Mutating an antibody Fv against a Mutator family transposase

The binder covered a mostly helical surface of a Mutator family transposase from Methylobacterium durans, where a hydrophobic patch lay among several arginines and a cluster of acidic residues. The target sequence may represent just one domain of the protein. All structures and effects on binding here were computed from a model's assessment of the interface, and none was measured.

Target sequence: MTPATRCSRTIEHLSALTTSDVAHRVVQALDELEDAYPDRSDRVIAMEDVLQTFVRSRAGKERKAPFARFVYVTINRRLSVVR

Starting Fv: VH: DVQLQESGPSLVKPSQTLSLTCSVTGDSIDDGFWSWIRKFPGNRLEYMGYVFDDEIKFYNPSLKSRISITRDTSKNQYYLDLNSVTTEDTATYYCANLFEYYWGQGTLVTVSA VL: DIVLTQSPATLSVTPGNSVSLSCRASQSVFQAVHWYQQKSHESPRLLIKFTSQSVSGIPSRFSGSGSGTDFTLSINSVETEDFGMYFCQQDRRLPYTFGGGTKLEIK

The predicted pose of the binder on its target:
């Protein structure tokens, strides 16, 4: 299982939770994804794969939901830093 | 133009709760990472946490369970509550959004018996 | 937590000379370092974002460089309005952290 697939599965799992710490755990999953790719080009590809997977997911399609907005803003911030 | 303004007491007694308000004009707080940051005597800055949504927040573990950050989108305000303060909580408190690079002017809060 | 170590703590300079301020991270923060100036009784003012990106309204004498763990803010031909505190800040990992600051003062 690739780090990108693991990250996407973690975010999907977190989308079903109602605890107040899901934001922290999303951030941790993204940190671990980026740590797996010391090369910048590989990090961009992996992060975009996670973003595209989330866009297509049930949780990601709920664009106005707080969890989806948080994940979109957070991933997009990471992409602007890496790019 | 976006402006952030802190308000609240300048003096708090030990063991009390420090409560501050950040009033935001020129942008909506509905989205974004609306944060509190404090600067201690000696110029050390500490990131305290953010509120992104009523259910989505981050608190610096250094503050343990003493911190609460909440918001009222109808007033375009967000709040800091810091419980059980000691003199070590004396600092200048800033509201901020670090991703948009917004900062308030800061408010000095002194914790003294 | 990621520790940002700034050096020197105080830098005395004659206006017109150039200076460099150092910020070192305890672990890689990629390019996620931002530089702020803070004068007495003012809020922090963003100078450089993402290591080296310019900020609208900031004089071109301010520039940034570095990557990973070592970062530098350069001020070419320091002016009298540049005196004050300078902080680096990382937003790679929560909690976000700040350097201890460099005080730039007139020699």
């Amino acid at each position: 299982m690739t780090p990108a697939t693991r990250c996407s599965r973690t975010i999907e799992h977190l989308s079903a939770l109602t605890t107040s710490d899901v934001a922290h755990r999303v951030v941790q999953a993204l940190d671990e994804l980026e740590d797996a790719y010391p090369d910048r080009s590989d990090r961009v590809i992996a992060m975009e794969d996670v973003l595209q997977t989330f866009v297509r997911s049930r949780a990601g399609k709920e664009r106005k939901a707080p969890f989806a907005r948080f994940v979109y803003v957070t991933i997009n911030r990471r992409l602007s830093v890496v790019r | 133009d976006v402006q952030l303004q802190e308000s609240g007491p300048s003096l708090v007694k030990p063991s009390q709760t420090l409560s501050l308000t950040c009033s935001v004009t020129g942008d909506s707080i509905d989205d974004g990472f609306w944060s509190w940051i404090r600067k201690f005597p000696g110029n050390r800055l500490e990131y305290m946490g953010y509120v992104f949504d009523d259910e989505i927040k981050f608190y610096n573990p250094s503050l343990k369970s003493r911190i609460s950050i909440t918001r009222d989108t109808s007033k375009n305000q967000y709040y800091l509550d810091l419980n059980s303060v000691t003199t070590e909580d004396t600092a200048t408190y800033y509201c901020a959004n670090l991703f948009e690079y917004y900062w308030g002017q800061g408010t000095l809060v002194t914790v003294s018996a | 937590d990621i520790v940002l170590t700034q050096s020197p703590a105080t830098l005395s300079v004659t206006p017109g000379n150039s200076v460099s301020l150092s910020c070192r991270a305890s672990q890689s923060v990629f390019q996620a370092v931002h530089w702020y100036q803070q004068k007495s009784h003012e809020s922090p003012r963003l100078l450089i974002k993402f290591t080296s990106q310019s900020v609208s309204g900031i004089p071109s004498r301010f520039s940034g460089s570095g990557s990973g763990t070592d970062f530098t803010l350069s001020i070419n031909s320091v002016e009298t309005e540049d005196f004050g505190m300078y902080f680096c800040q990382q937003d790679r990992r929560l909690p976000y952290t700040f350097g201890g600051g460099t005080k730039l003062e007139i020699k």

Heavy and light chain residues carry the prefixes H: and L:, and target residues have no prefix. Numbering runs sequentially along each chain rather than following an antibody scheme. Each candidate was made from, and compared with, the best design so far, called the reference.

In the starting model, H:F33, H:Y50, H:F52 and H:I56 gathered around F70, while H:D31 and H:D53 formed salt bridges with R69. Both CDR3 loops met R77. On the light chain, L:F30 lay against E34 and R43, L:F50 against R77 and V81, and L:R92 and L:R93 faced the acidic cluster of D31, E34 and D35.

The first candidate, H:F58->Y + H:F99->Q + L:Q31->E, was predicted to strengthen binding. In CDR-L1, L:Q31 had only grazed V81, whereas the glutamate packed against it and formed a salt bridge with R43. In CDR-H3, glutamine kept the packing and backbone hydrogen bond that H:F99 had made with R77, so those contacts did not require a ring. In CDR-H2, H:Y58 lost the phenylalanine's faint contact with H24. The new charge pair was a plausible source of the gain, though the mutations were not tested separately. All three were carried into the new reference.

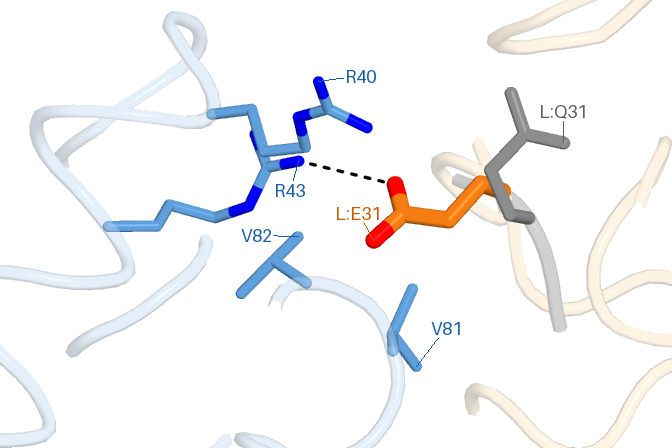
L:Q31->E near R40, R43, V81 and V82, with the old side chain in gray, the new one in orange and target residues in blue. In every panel, a dashed line is a polar contact in that particular model; the discussion ignores those that don't recur across predictions.

With L:F30->S, computed binding went down sharply. The CDR-L1 phenylalanine had rested against E34 and R43, whose side chains offer nonpolar carbon as well as charged tips. Serine is probably too small to cover that surface, and the model could no longer place the binder with confidence.

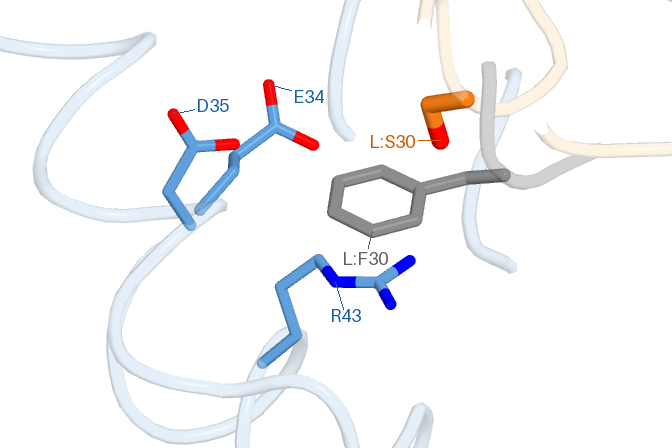
L:F30->S beside E34, D35 and R43.

L:F30->Y was expected to hurt binding. Tyrosine still packed against R43 and added a hydrogen bond to D35, but it gave up the packing on E34. The new polar contact apparently did not make up for the poorer fit of the ring, a reminder that an extra hydrogen bond need not be a net gain.

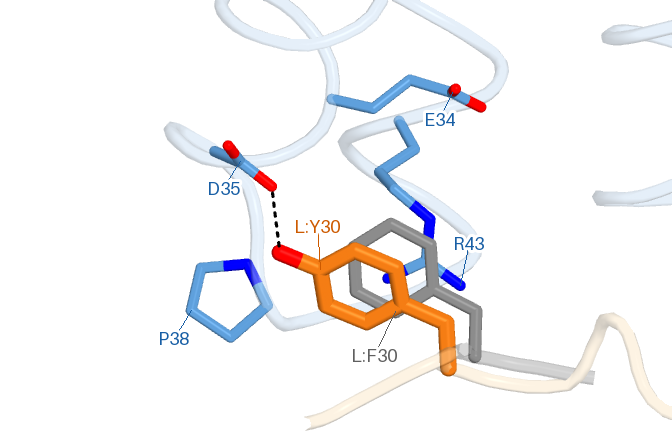
L:F30->Y with E34, D35, P38 and R43.

H:D30->E + H:F52->Y + H:I56->Y was predicted to weaken binding greatly, and left no reliable pose. In the reference, H:D30 of CDR-H1 made a backbone hydrogen bond with R69. In CDR-H2, H:F52 lay against R69, F70 and V73, and H:I56 against P66 and F70. Larger, more polar side chains may have crowded this hydrophobic patch, but the loss could not be assigned to any one mutation.

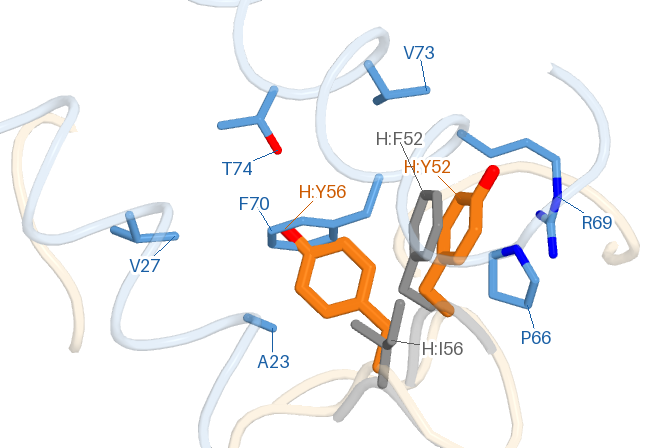
H:I56->Y and H:F52->Y laid onto the reference pose, near P66, R69, F70 and V73.

Computed binding fell steeply with H:D54->E. This CDR-H2 aspartate had no stable contact with the target, yet lengthening it by one methylene left the complex without a dependable pose. The contacts did not explain the result. An effect on the shape of the loop, which also carries H:F52 and H:D53, was one possibility.

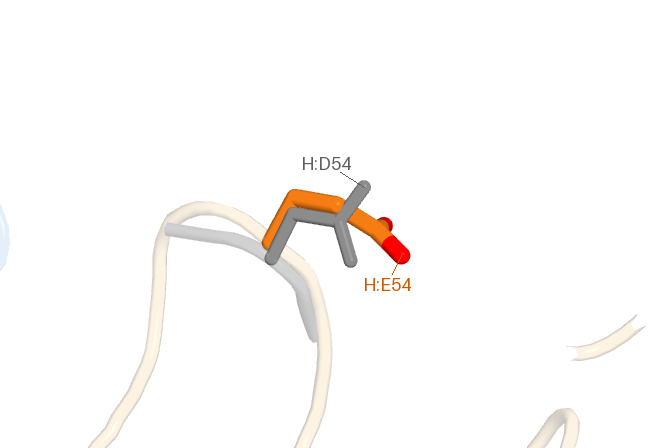
H:D54->E, with no target residue close enough to be drawn.

L:F30->W was predicted to weaken binding. Tryptophan packed against E34 and R43 as phenylalanine had, and L:R93 gained a salt bridge with D31. However, the salt bridge from L:E31 to R43 disappeared, as did the backbone hydrogen bonds between H:Q99 and R77 and between L:R92 and D31. The larger ring seemed to fit only at its neighbors' expense. Taken with serine and tyrosine, this suggested a site suited to a nonpolar ring of phenylalanine's size.

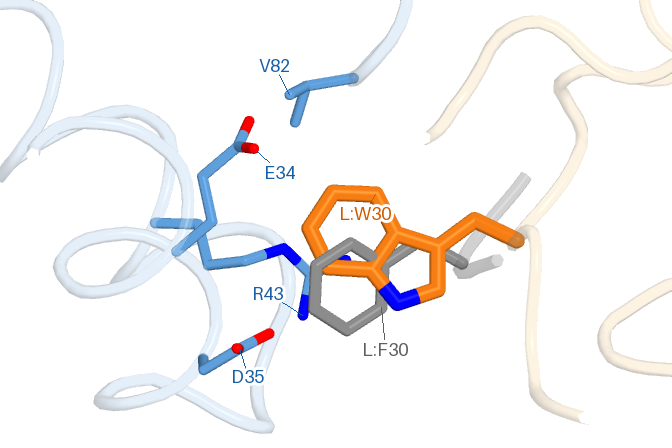
L:F30->W among E34, D35, R43 and V82.

H:F33->Y was expected to hurt binding badly. The CDR-H1 phenylalanine had packed against F70 and V73, and with tyrosine the model found no convincing arrangement of the complex. A hydroxyl pushed into a snug nonpolar contact needs room and must shed its water, which may have been too costly here.

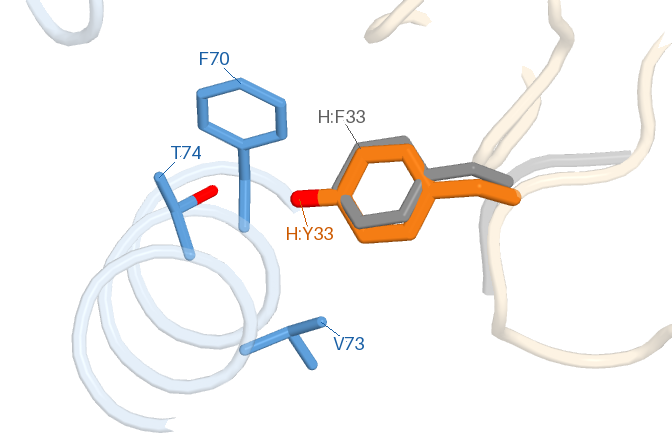
H:F33->Y laid onto the reference pose, beside F70, V73 and T74.

For H:Y58->F + H:Q99->R + L:A32->Y, computed binding dropped a long way. Neither residue at H:58 made steady contact with the target. H:R99 kept the glutamine's packing and backbone hydrogen bond with R77, but brought a positive charge close to that arginine. In CDR-L1, where L:A32 had made no lasting contact, tyrosine hydrogen bonded to E34 and packed against V81. The overall pose also shifted. Charge repulsion was a reasonable suspect, although this candidate alone could not separate the effects.

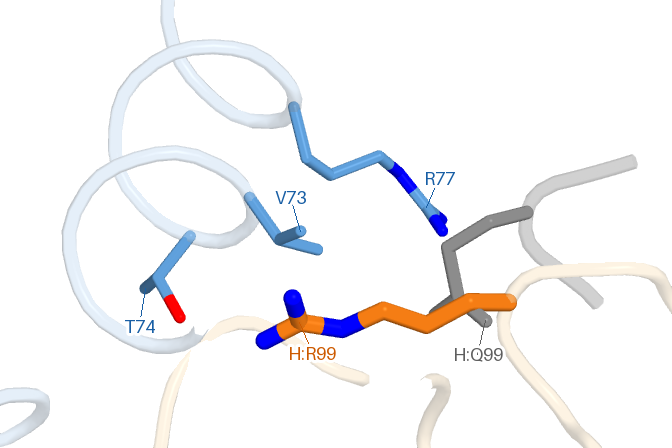
H:Q99->R next to V73, T74 and R77.

L:A32->Y on its own was predicted to strengthen binding. The tyrosine reached surface that alanine had left untouched, packing against E34 and V81 and hydrogen bonding to E34 and the backbone of R78. Elsewhere, H:D31 regained its starting packing on R69, and H:Y101 and L:H34 made hydrogen bonds with R77. A ring with a polar tip appeared well matched to this mixed site. The result also pointed to the heavy chain mutations, or their combination with the tyrosine, as the trouble in the previous candidate. This design became the reference.

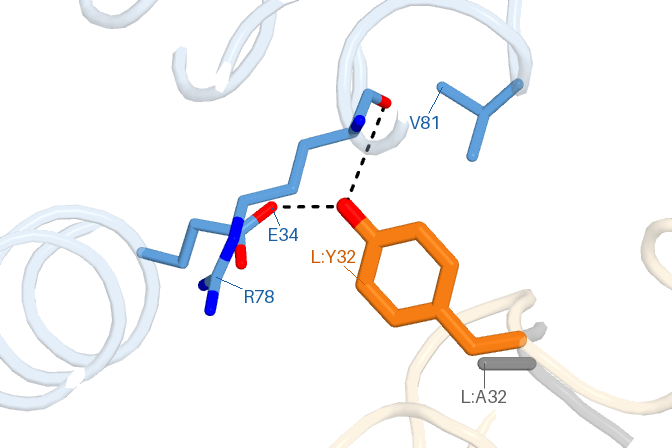
L:A32->Y with E34, R78 and V81.

L:F30->G + L:Y32->A + L:Q53->E was expected to hurt binding severely, and its pose was uncertain. It removed both CDR-L1 rings, and with them the side chains that had covered E34, R43 and V81. It also put a charge on L:Q53 of CDR-L2, which had hydrogen bonded to the backbone of S80 and V81 and rested against R83. Earlier results made the missing rings a likely explanation, so little could be concluded about the glutamate.

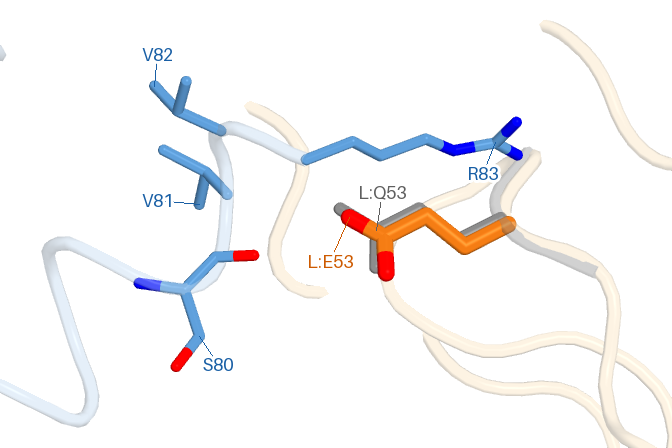
L:Q53->E laid onto the reference pose, near S80, V81, V82 and R83.

Computed binding went far down with H:Y50->F + H:F52->E + H:D53->S, all in CDR-H2. H:Y50 had been only in marginal contact with F70, but H:F52 had packed against R69, F70 and V73, and H:D53 had lain on P66 while pairing with R69. No trustworthy pose emerged. Placing a carboxylate at the hydrophobic patch and removing the one that met R69 could each have contributed.

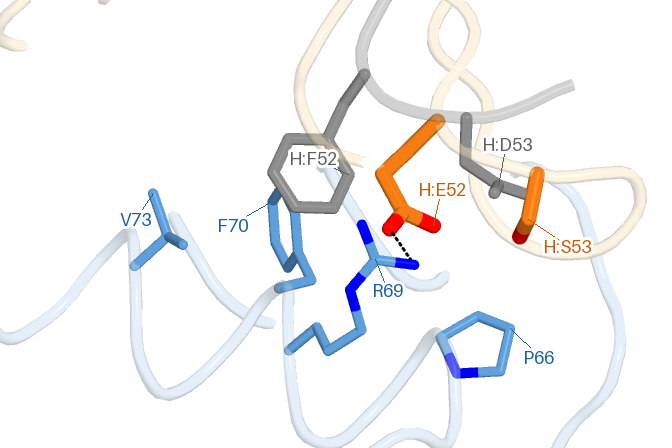
H:F52->E and H:D53->S near P66, R69, F70 and V73.

L:Y32->E was predicted to weaken binding substantially. Glutamate still touched V81, but it replaced the tyrosine's hydrogen bond to E34 with a like charge close by, and lost the bond to the R78 backbone. The hydrogen bonds of H:Q99 and H:Y101 with R77 also went, along with the packing of H:D31 on R69. An acid had been accommodated at neighboring L:31, which faced R43, but here it probably repelled E34.

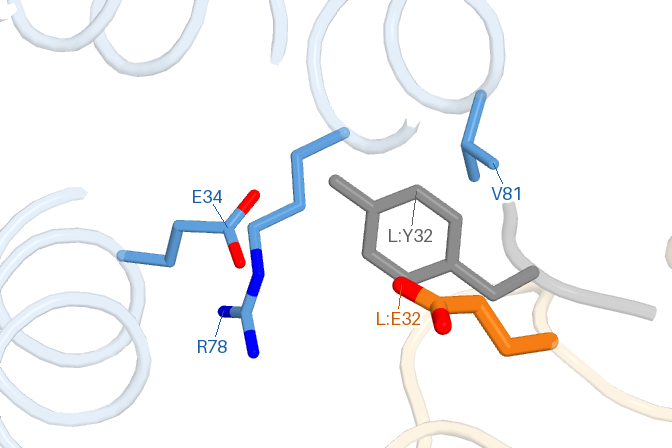
L:Y32->E beside E34, R78 and V81.

L:F50->M was expected to do considerable harm to binding. The CDR-L2 phenylalanine had lain against R77, S80 and V81, and methionine reached only V81. H:Y101 and L:H34 lost their hydrogen bonds to R77, and H:D31 its packing on R69. The long, flexible side chain may have unsettled the groups around R77, despite being hydrophobic like the residue it replaced.

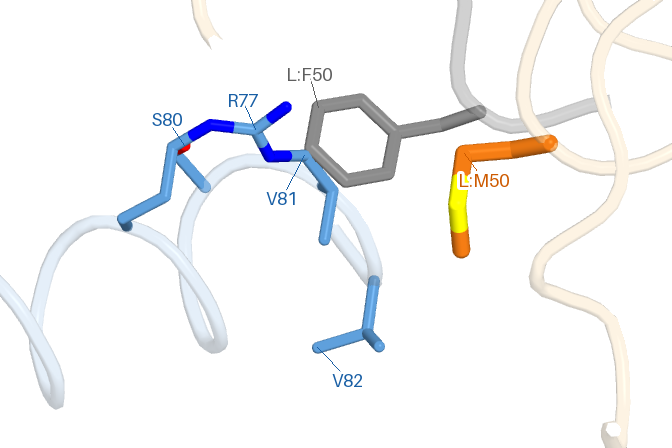
L:F50->M with R77, S80, V81 and V82.

With L:E31->I, computed binding declined sharply. In this reference the glutamate packed against R40 and formed a salt bridge with R43, while isoleucine touched only V81. L:R93 gained a salt bridge with D31, but H:Q99 and L:H34 lost their hydrogen bonds with R77, and H:D31 no longer packed on R69. This supported the inference that an acid suited the two nearby arginines better than a neutral side chain did.

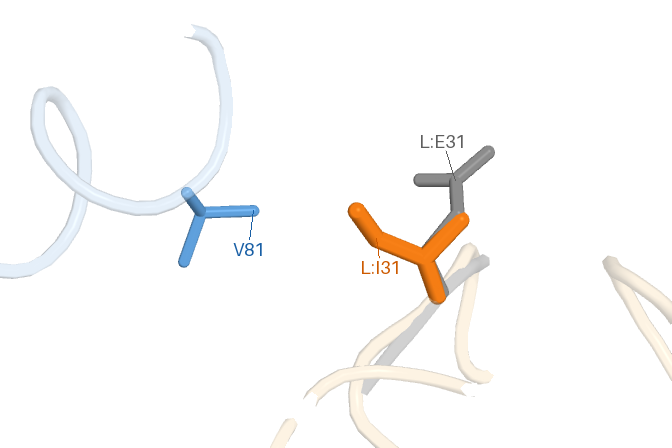
L:E31->I near V81, with the reference binder laid onto the new pose.

H:F52->Q + H:Y101->D + L:Y32->F was predicted to weaken binding by a wide margin, with no well-defined pose. It took away the ring that lay on R69, F70 and V73, the CDR-H3 tyrosine that hydrogen bonded to R77, and the hydroxyl that let L:Y32 bond to E34. An aspartate near R77 might have looked complementary, but it has much less reach than tyrosine. With separate parts of the interface changed at once, the individual costs remained unknown.

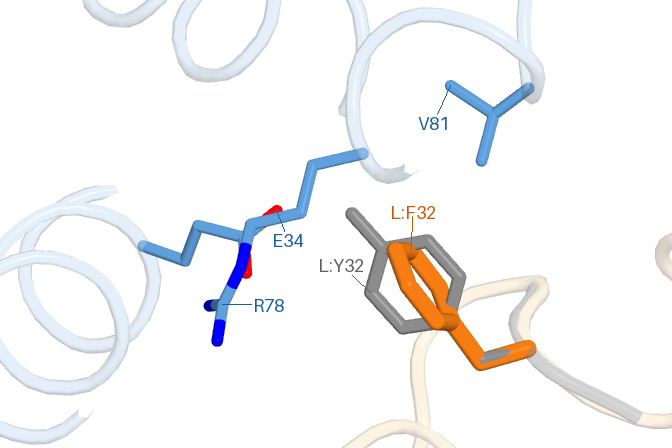
L:Y32->F laid onto the reference pose, near E34, R78 and V81.

L:F50->S was predicted to strengthen binding. Serine touched only V81, giving up the phenylalanine's packing on R77 and S80, while L:Y32 gained contact with V82. Methionine had shed the same packing with the opposite outcome, so that loss could not explain both results. The small serine may have let the light chain settle closer while sparing the hydrogen bonds to R77 that methionine disrupted. The mutation was kept.

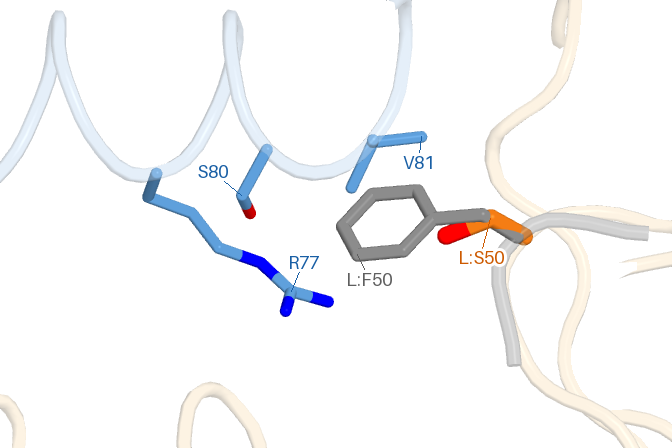
L:F50->S beside R77, S80 and V81.

This was the best design overall, carrying H:F58->Y + H:F99->Q + L:Q31->E + L:A32->Y + L:F50->S. Its interface was modelled with confidence, and its predicted binding was much stronger than that of the starting Fv.

Final Fv: VH: DVQLQESGPSLVKPSQTLSLTCSVTGDSIDDGFWSWIRKFPGNRLEYMGYVFDDEIKYYNPSLKSRISITRDTSKNQYYLDLNSVTTEDTATYYCANLQEYYWGQGTLVTVSA VL: DIVLTQSPATLSVTPGNSVSLSCRASQSVFEYVHWYQQKSHESPRLLIKSTSQSVSGIPSRFSGSGSGTDFTLSINSVETEDFGMYFCQQDRRLPYTFGGGTKLEIK

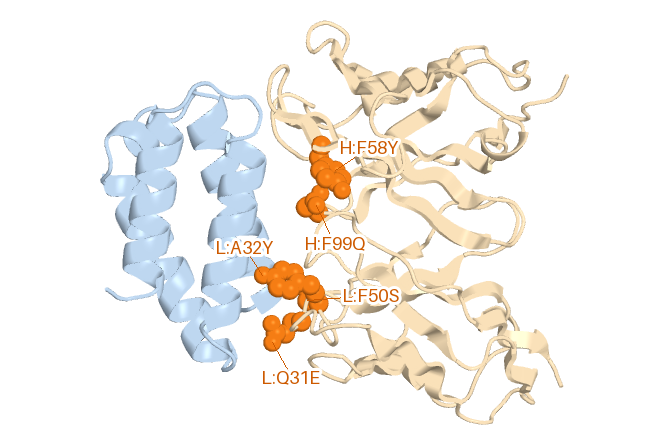
The whole final complex, with the target in pale blue, the binder in pale orange and the side chains that differ from the start as orange spheres.

On the heavy chain side, the predictions favored nonpolar cover for P66, F70 and V73 from H:F33, H:F52 and H:I56, with the acids H:D31 and H:D53 meeting R69. The evidence was most direct for H:F33, since H:F52, H:D53 and H:I56 were changed only in combinations. R77 was held by a salt bridge from L:D91 and hydrogen bonds involving H:Q99, H:Y101 and L:H34. On the light chain side, the favored residues were phenylalanine at L:30 over E34 and R43, an acid at L:31 toward R40 and R43, tyrosine at L:32 between E34 and V81, and a small serine at L:50. The arginines L:R92 and L:R93, which were never varied, paired with the acidic patch at D31 and D35.

The predictions argued against adding a hydroxyl at H:33, making L:30 smaller, larger or more polar, placing an acid at L:32 or isoleucine at L:31, and using methionine at L:50. Less certainly, they disfavored a positive charge at H:99 beside R77. They also favored keeping aspartate at H:54, even though it made no steady contact with the target.